# Antibody mutants against cell division protein SepF

The target was cell division protein SepF from unclassified Candidatus Altiarchaeales.

Target sequence: MGVLDIFSGGKPGREEEIDINEFLEGISHVDEDTAKAWVEVMKLERAEDVDSITSKLEANNIVVIDISPMLKNKEGIKKSVMELKKVCLEIDGDIGRVSSHQIIAVPEGMRVRKS

Starting antibody Fv, numbered sequentially along each chain: VH: QVQLPESGPRLVKPSETLSLTCSVSGESINNWVTERTWIRQHPGKGLEWIGNILRIVGTFYSPSLKTRLTISIDTSKNQFYLRLNSATAADTAVYYCARDLLLDPETDAVVYALAVWGQGTTVTVSS VL: DIVMTQSPLSLPVTPGEPASISCRSSQSLLNSNGNNRLDWYLQKPGQSPQLLIYLASRRFSGVPDRFSGSGSGTYFTLKISRVEAEDVGVYYCMQNVDDHYTFGQGTKVEIK

In silico complex, binder last:
């Protein structure tokens, strides 16, 4: 499947929608054993998940966090995000908003910037 | 010292949109977990909660106003806004903006109490 | 929405005497974490409201210790141990246990 065919979606004949995830899977070829660090993609489903996210940051990884599972728990999400911000300050990392329900936390020496 | 001056037109004609700005100084509005709130007070009456925005979750509106009400935020200007469509004389009031305390400093409990208030701006809806 | 009912609506006071204001809610203000989501505010004449008490009993920074809050569930009390002239104004309770916050109708405190 070529790059242009990936953009053609599932419908013949004209402007077709593209499954970006399927496209990326089709062209991604990375030897995971050579990774110096990871970009971890995680969900915040409960307060205890902050500990797992913190462990990844302390191991010098970037974490992209989907908070949508906790949106009905306003108090819990406020507390979890404040805890993550404290962790990022302590390690000299950073935290930023990627989208309405996704945040990114970065380890020491990195900063989140919006261009 | 945090300040929350409200601004906008003092006089609004019926059926027009009432638009107010809360300008935040002394802190960054780029805090996703602080609730930014609008409150109004009709002449000679008590306080009425209008709604708020919690950036990480969304907006919450008084049921009586939600069909006409929009609250939004612009972090690049350090401001948040009230827009109330289809104004009537019943919307004449003093409008306040406020923000929460966020945490109890002793216990770290989450606190929604309105710790900082603007000075208020009077809006009259009249022909 | 949760209805908040204050009593009395008007409270004339003598300086140096105690004062007490009550607030009742149509539903419990106790959340799942054991916190009563009830605040008290004072609006002095010509001023914006100011926070006095949060979480039913916690005094906000800078509030004199003559102000105290108590209560749980559906009934709450604000007490002033010795009223001073600067304490005049309208006192409001507010609930924030739900997504839609509501104020009580206010209690006007004035010197007799």

All structures and all gains or losses in binding were computational predictions, unchecked by experiment.

## Heavy-chain arginine 55 to glycine and aspartate 100 to serine

In the starting design, the first template, heavy-chain Arg55 made a backbone hydrogen bond with target Arg97, despite their like charges. Heavy-chain Asp100 formed a salt bridge with target Lys78. The mutant ranked worse. It could not be placed reliably on the target, so lost charge pairing or a looser loop were only possible explanations.

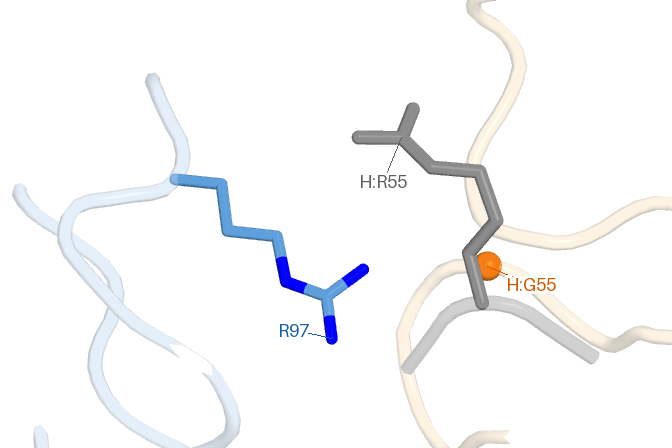
Heavy-chain arginine 55 to glycine near target Arg97, with the old side chain gray, the new orange and target residues blue. Here and below, any dashes link polar atoms that lie close in one sampled model; the text follows the consensus of the predictions, so the two can differ.

## Light-chain aspartate 98 to proline and histidine 100 to valine

Neither CDR-L3 residue touched the target consistently. The pair was predicted to be beneficial and became the template. Light-chain Pro98 grazed target Lys74 and Val100 stayed clear, while heavy-chain Asp108 lost its backbone hydrogen bond with target Lys79. These contacts did not explain the gain, though proline may have stiffened the loop.

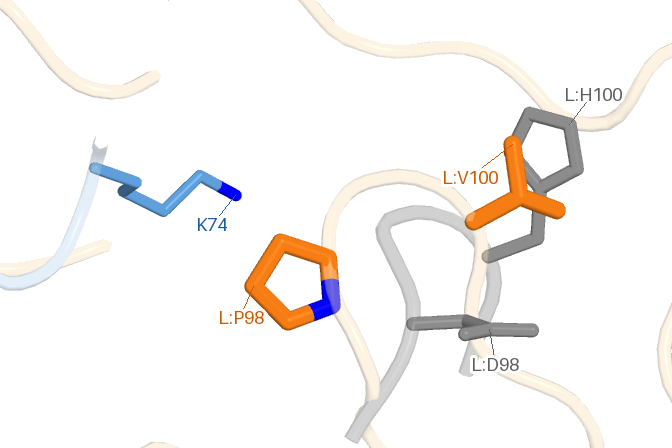
Light-chain aspartate 98 to proline and histidine 100 to valine, with target Lys74.

## Heavy-chain leucine 54 to tyrosine

This CDR-H2 leucine rested against target Lys74 and Lys78. The modelled interface deteriorated sharply. Tyrosine kept both contacts and hydrogen-bonded to the lysines' backbone, but heavy-chain Glu35 lost its salt bridge to target Lys78, and heavy-chain Ile56 left target Ile77. The ring probably crowded its neighbors.

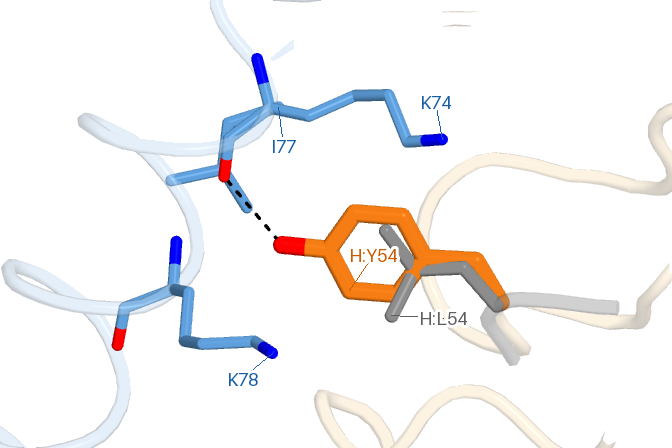
Heavy-chain leucine 54 to tyrosine, with target Lys74, Ile77 and Lys78.

## Heavy-chain valine 110 to threonine

In CDR-H3, Val110 lay against target Glu75 and Lys79. The mutant ranked far worse. Threonine touched target Lys78 instead, and heavy-chain Glu35 and Leu54 lost hold of that lysine. Since threonine resembles valine in shape, its hydroxyl was the likely problem among the carbon stems of these target side chains.

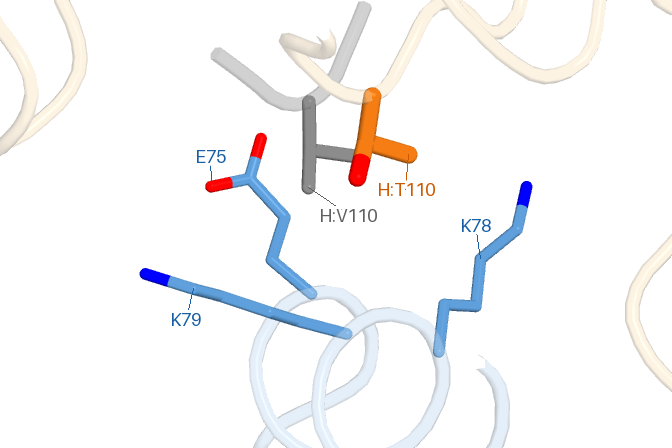
Heavy-chain valine 110 to threonine, with target Glu75, Lys78 and Lys79.

## Heavy-chain aspartate 108 to tyrosine and tyrosine 112 to histidine

Asp108 only brushed target Lys79, whereas Tyr112 leaned on target Lys74 and Lys78. The mutant underperformed in silico. Heavy-chain Tyr108 found no stable partner, and His112 hydrogen-bonded to target Lys78 but left Lys74. Heavy-chain Val33 also lost its backbone hydrogen bond with target Lys78. The smaller ring at 112 may have covered the lysines less well.

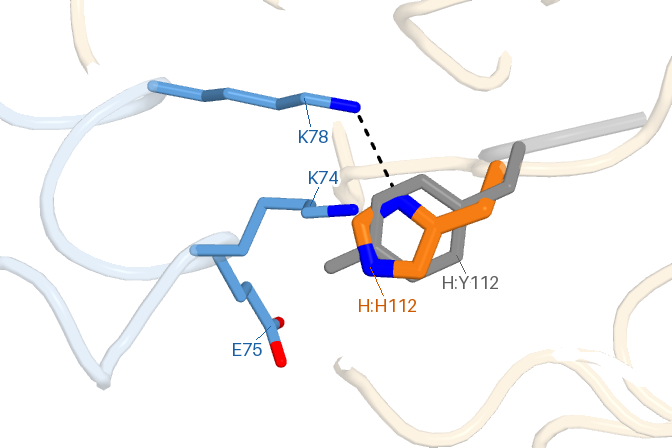
Heavy-chain tyrosine 112 to histidine, with target Lys74, Glu75 and Lys78.

## Heavy-chain leucine 54 to phenylalanine and aspartate 108 to serine

Leu54 contacted target Lys74 and Lys78, and Asp108 skimmed target Lys79. The combination was predicted to be deleterious. Both replacements kept those contacts, but heavy-chain Ile56 again left target Ile77, and light-chain Tyr101 lost its hydrogen bond to target Lys74. Crowding by a ring at 54 again seemed plausible, though serine could have contributed.

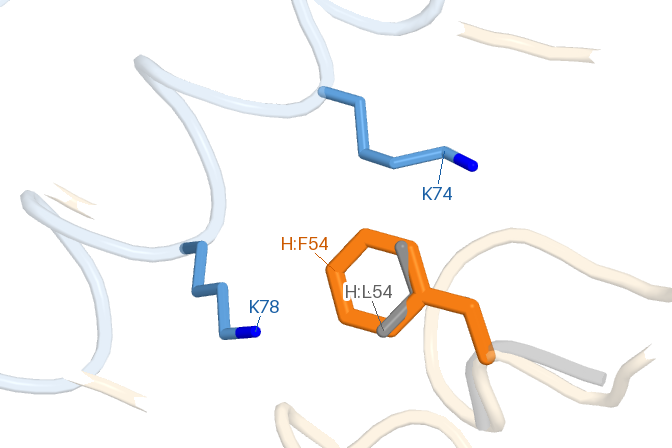
Heavy-chain leucine 54 to phenylalanine, with target Lys74 and Lys78.

## Heavy-chain leucine 103 to tryptophan and light-chain asparagine 31 to arginine

Heavy-chain Leu103 packed against target Met82, and light-chain Asn31 hydrogen-bonded to target Glu75. The mutant fell far behind the template in silico. Tryptophan stayed on Met82 and arginine formed a salt bridge with Glu75. However, heavy-chain Glu35 lost target Lys78, and heavy-chain Asp108 approached the similarly charged target Glu83. Either larger side chain may have displaced the loops.

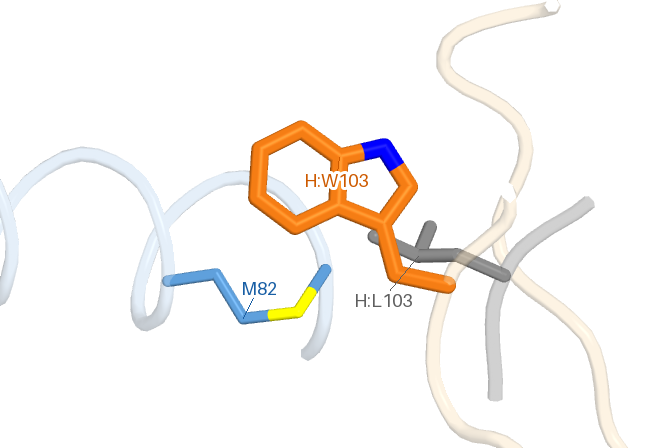
Heavy-chain leucine 103 to tryptophan, with target Met82.

## Heavy-chain asparagine 30 to arginine and leucine 103 to isoleucine

Asn30 made slight contact with target Lys114, and Leu103 sat on target Met82. The pair was predicted to be strongly deleterious. Arginine had no lasting contact, while isoleucine remained on Met82. Heavy-chain Trp32 lost target Ile95, and heavy-chain Glu35 lost target Lys78, suggesting that one or both mutations had disturbed CDR-H1.

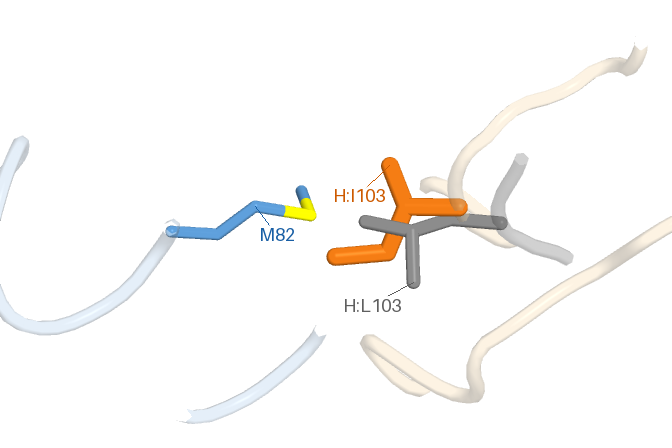
Heavy-chain leucine 103 to isoleucine, with target Met82.

## Heavy-chain valine 110 to glutamate and light-chain asparagine 33 to tyrosine

Heavy-chain Val110 touched target Glu75 and Lys79, and light-chain Asn33 hydrogen-bonded to Glu75. The modelled interface deteriorated. Glutamate scarcely reached Lys79, while tyrosine lay against Glu75 and hydrogen-bonded to target Asn73. Salt bridges disappeared between heavy-chain Glu35 and target Lys74, and between light-chain Arg37 and target Glu75. A polar residue again seemed ill suited to heavy-chain 110, although its effect was not isolated.

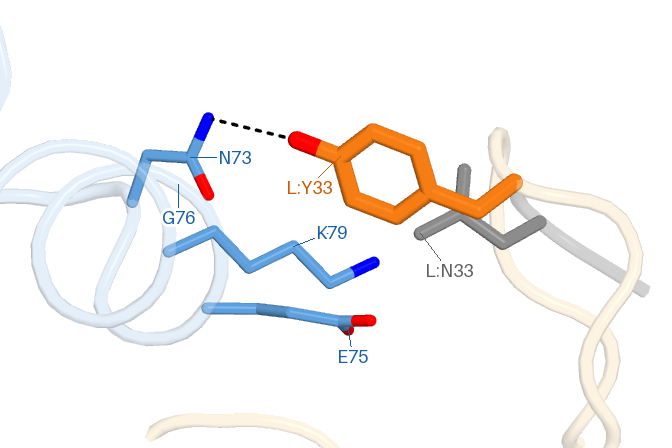
Light-chain asparagine 33 to tyrosine, with target Asn73, Glu75, Gly76 and Lys79.

## Heavy-chain arginine 55 to tyrosine and aspartate 100 to threonine

Arg55 had its backbone hydrogen bond with target Arg97, and Asp100 its salt bridge with target Lys78. This mutant ranked worse. Tyrosine kept the hydrogen bond and packed against Arg97, but threonine made no steady contact, and heavy-chain Ile56 left target Ile77. The missing salt bridge was a likely cost.

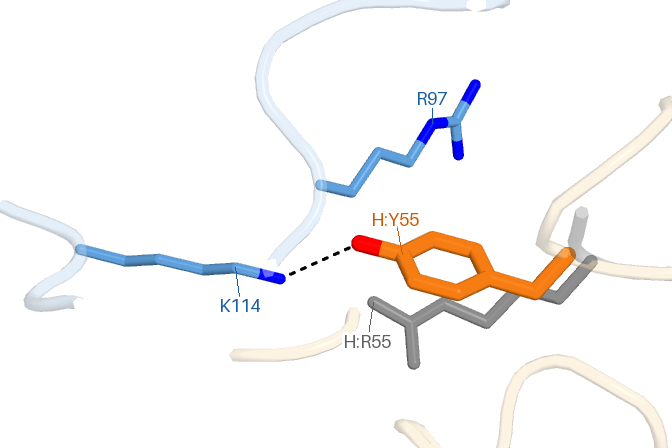
Heavy-chain arginine 55 to tyrosine, with target Arg97 and Lys114.

## Light-chain arginine 37 to glutamate

This CDR-L1 arginine formed a salt bridge with target Glu75. Reversing its charge was predicted to be highly deleterious. No dependable binding pose emerged, probably because attraction to Glu75 had turned into repulsion.

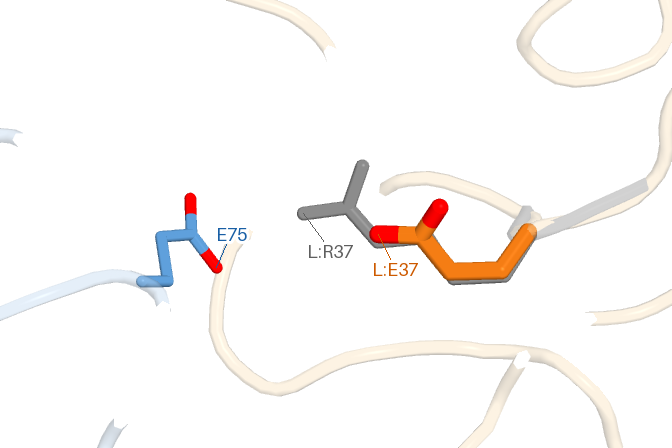
Light-chain arginine 37 to glutamate, overlaid on the template's pose, with target Glu75.

## Heavy-chain leucine 103 to tyrosine and valine 110 to isoleucine

Leu103 contacted target Met82, and Val110 contacted target Glu75 and Lys79. The mutant outperformed the template in silico and replaced it. Tyrosine stayed on Met82, while isoleucine spanned target Glu75, Lys78 and Lys79. Heavy-chain Asp108 regained its backbone hydrogen bond with Lys79, although heavy-chain Val33 left Met82. Fuller nonpolar packing along the target helix may have helped, but neither mutation could be credited alone.

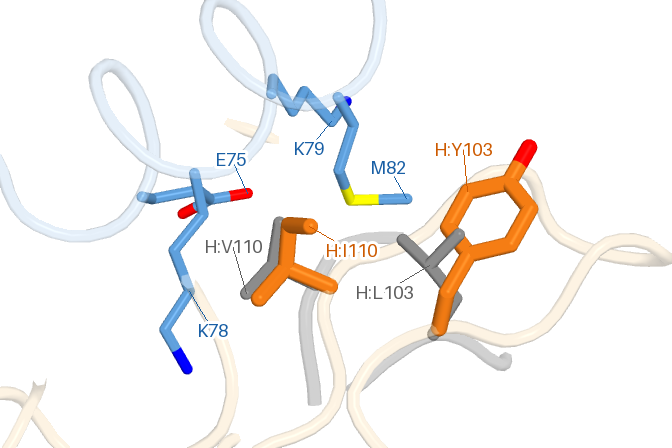
Heavy-chain valine 110 to isoleucine and leucine 103 to tyrosine, with target Glu75, Lys78, Lys79 and Met82.

## Heavy-chain asparagine 52 to glutamate and light-chain asparagine 35 to glutamate

Heavy-chain Asn52 lightly touched target Lys74, as light-chain Asn35 did target Glu75. The pair was predicted to be neutral and was not kept. Heavy-chain Glu52 gained a salt bridge to Lys74, but light-chain Asp99 lost one there, and light-chain Glu35 sat near the negative Glu75. The gains and costs may have cancelled.

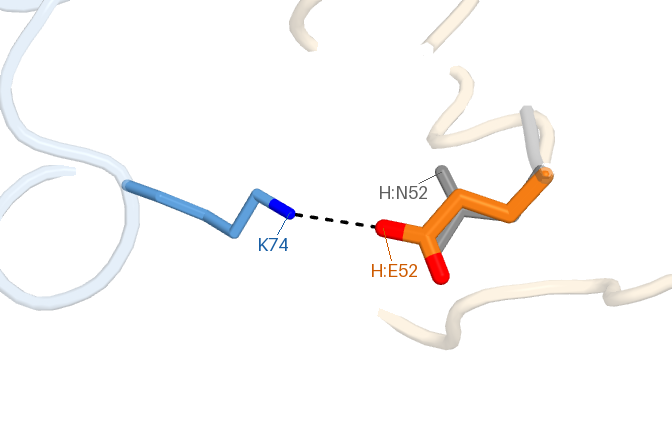
Heavy-chain asparagine 52 to glutamate, with target Lys74.

## Heavy-chain leucine 102 to glutamine and aspartate 108 to tryptophan

Leu102 rested on target Met82, and Asp108 had a backbone hydrogen bond with target Lys79. The mutant underperformed in silico. The antibody adopted a different pose in which neither new residue held a contact, perhaps because CDR-H3 had lost two anchors.

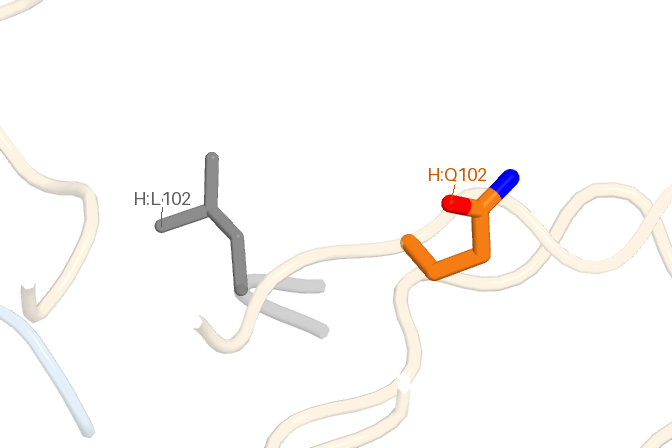
Heavy-chain leucine 102 to glutamine, with the template overlaid on the new pose and no target residue near enough to draw.

## Heavy-chain arginine 55 to glutamine

Arg55 still placed a positive charge beside target Arg97 while making its backbone hydrogen bond. The modelled interface improved, and this mutant became the template. Glutamine kept the bond, heavy-chain Ile56 gained contact with Arg97, and heavy-chain Asn31 gained a backbone hydrogen bond with target Lys85. Relief of repulsion was the likely reason. The earlier glycine and tyrosine mutants had removed this charge too, but both also lacked heavy-chain Asp100.

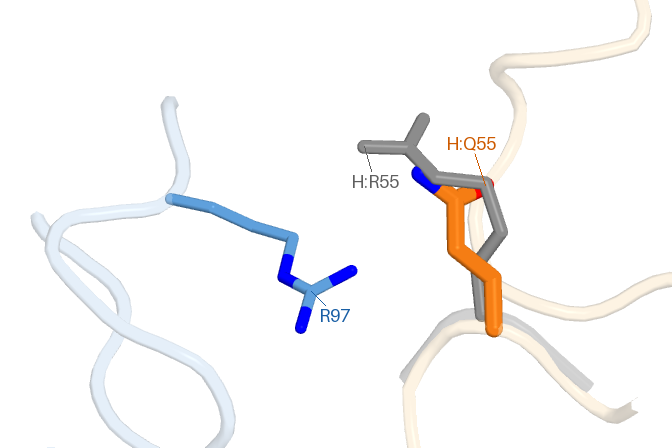
Heavy-chain arginine 55 to glutamine, with target Arg97.

## Heavy-chain leucine 102 to asparagine

Leu102 packed against target Met82. The mutant ranked worse. Asparagine left Met82 and only grazed target Lys78. Heavy-chain Asn31 lost its bond with target Lys85, and heavy-chain Glu35 lost packing against target Lys74 and Lys78. As with glutamine here, an amide was probably a poor partner for nonpolar methionine.

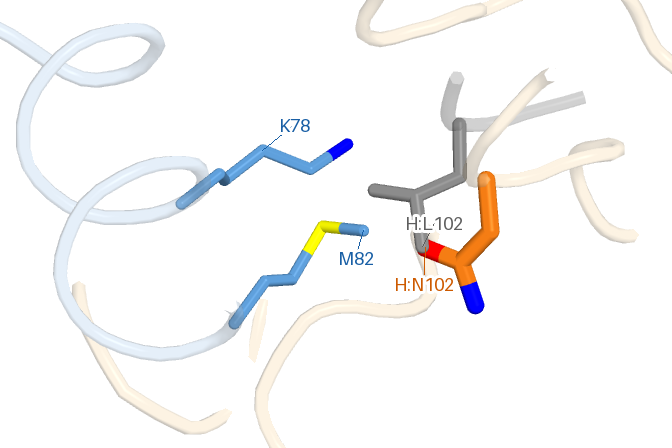
Heavy-chain leucine 102 to asparagine, with target Lys78 and Met82.

## Heavy-chain arginine 36 to tryptophan and tyrosine 112 to glycine

Arg36 had no regular target contact, while Tyr112 lay against target Lys74 and Lys78 and hydrogen-bonded to the backbone of target Glu75. The modelled interface deteriorated greatly. Neither replacement engaged the target, and heavy-chain contacts with target Val81, Lys85 and Arg97 were lost. Removing the ring probably left a gap, although tryptophan may also have disturbed the antibody itself.

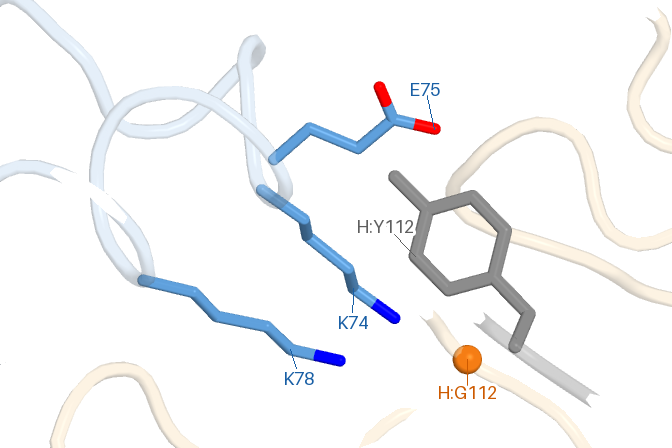
Heavy-chain tyrosine 112 to glycine, with target Lys74, Glu75 and Lys78.

## The resulting design

The best design carried heavy-chain Gln55, Tyr103 and Ile110 with light-chain Pro98 and Val100. It ranked far better than the start, with a confidently predicted interface.

Final sequence: VH: QVQLPESGPRLVKPSETLSLTCSVSGESINNWVTERTWIRQHPGKGLEWIGNILQIVGTFYSPSLKTRLTISIDTSKNQFYLRLNSATAADTAVYYCARDLLYDPETDAIVYALAVWGQGTTVTVSS VL: DIVMTQSPLSLPVTPGEPASISCRSSQSLLNSNGNNRLDWYLQKPGQSPQLLIYLASRRFSGVPDRFSGSGSGTYFTLKISRVEAEDVGVYYCMQNVPDVYTFGQGTKVEIK

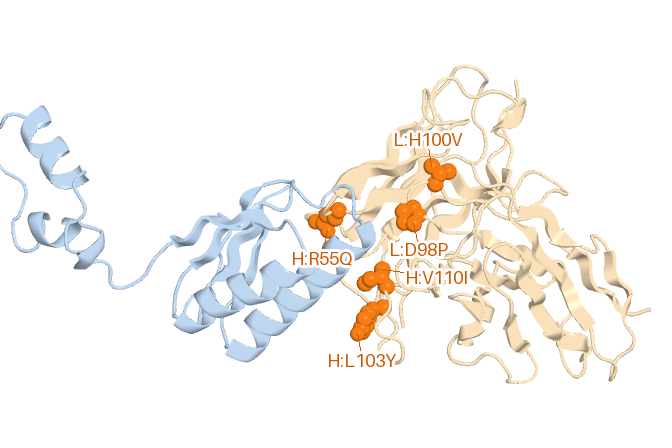
The final complex, with the target pale blue, the antibody pale orange and mutated side chains as orange spheres.

## What the predictions favored against SepF

The modelled interface centered on the target helix bearing Lys74, Glu75, Lys78, Lys79 and Met82. The predictions favored complementary charges there: heavy-chain Glu35 and Asp100 for Lys74 and Lys78, heavy-chain Asp108 near Lys79, and light-chain Arg37 for Glu75, supported by hydrogen bonds from light-chain Asn31 and Asn33.

They also favored close packing on the lysine stems by heavy-chain Leu54, Ile110 and Tyr112, and on target Met82 by heavy-chain Leu102 and Tyr103. Heavy-chain Trp32 and Ile56, never varied, covered the nonpolar surface including target Ile67, Ile77, Val81, Ile95 and Ile103. Beside target Arg97, neutral glutamine was preferred to arginine at heavy-chain 55.

The predictions argued against rings at heavy-chain 54, polar residues at heavy-chain 102 and 110, and an acid at light-chain 37. Mutants that shrank heavy-chain Tyr112 or removed heavy-chain Asp100 also ranked worse, though each carried a second mutation. A new hydrogen bond or salt bridge tended not to pay in silico when existing contacts with target Lys74 or Lys78 were lost.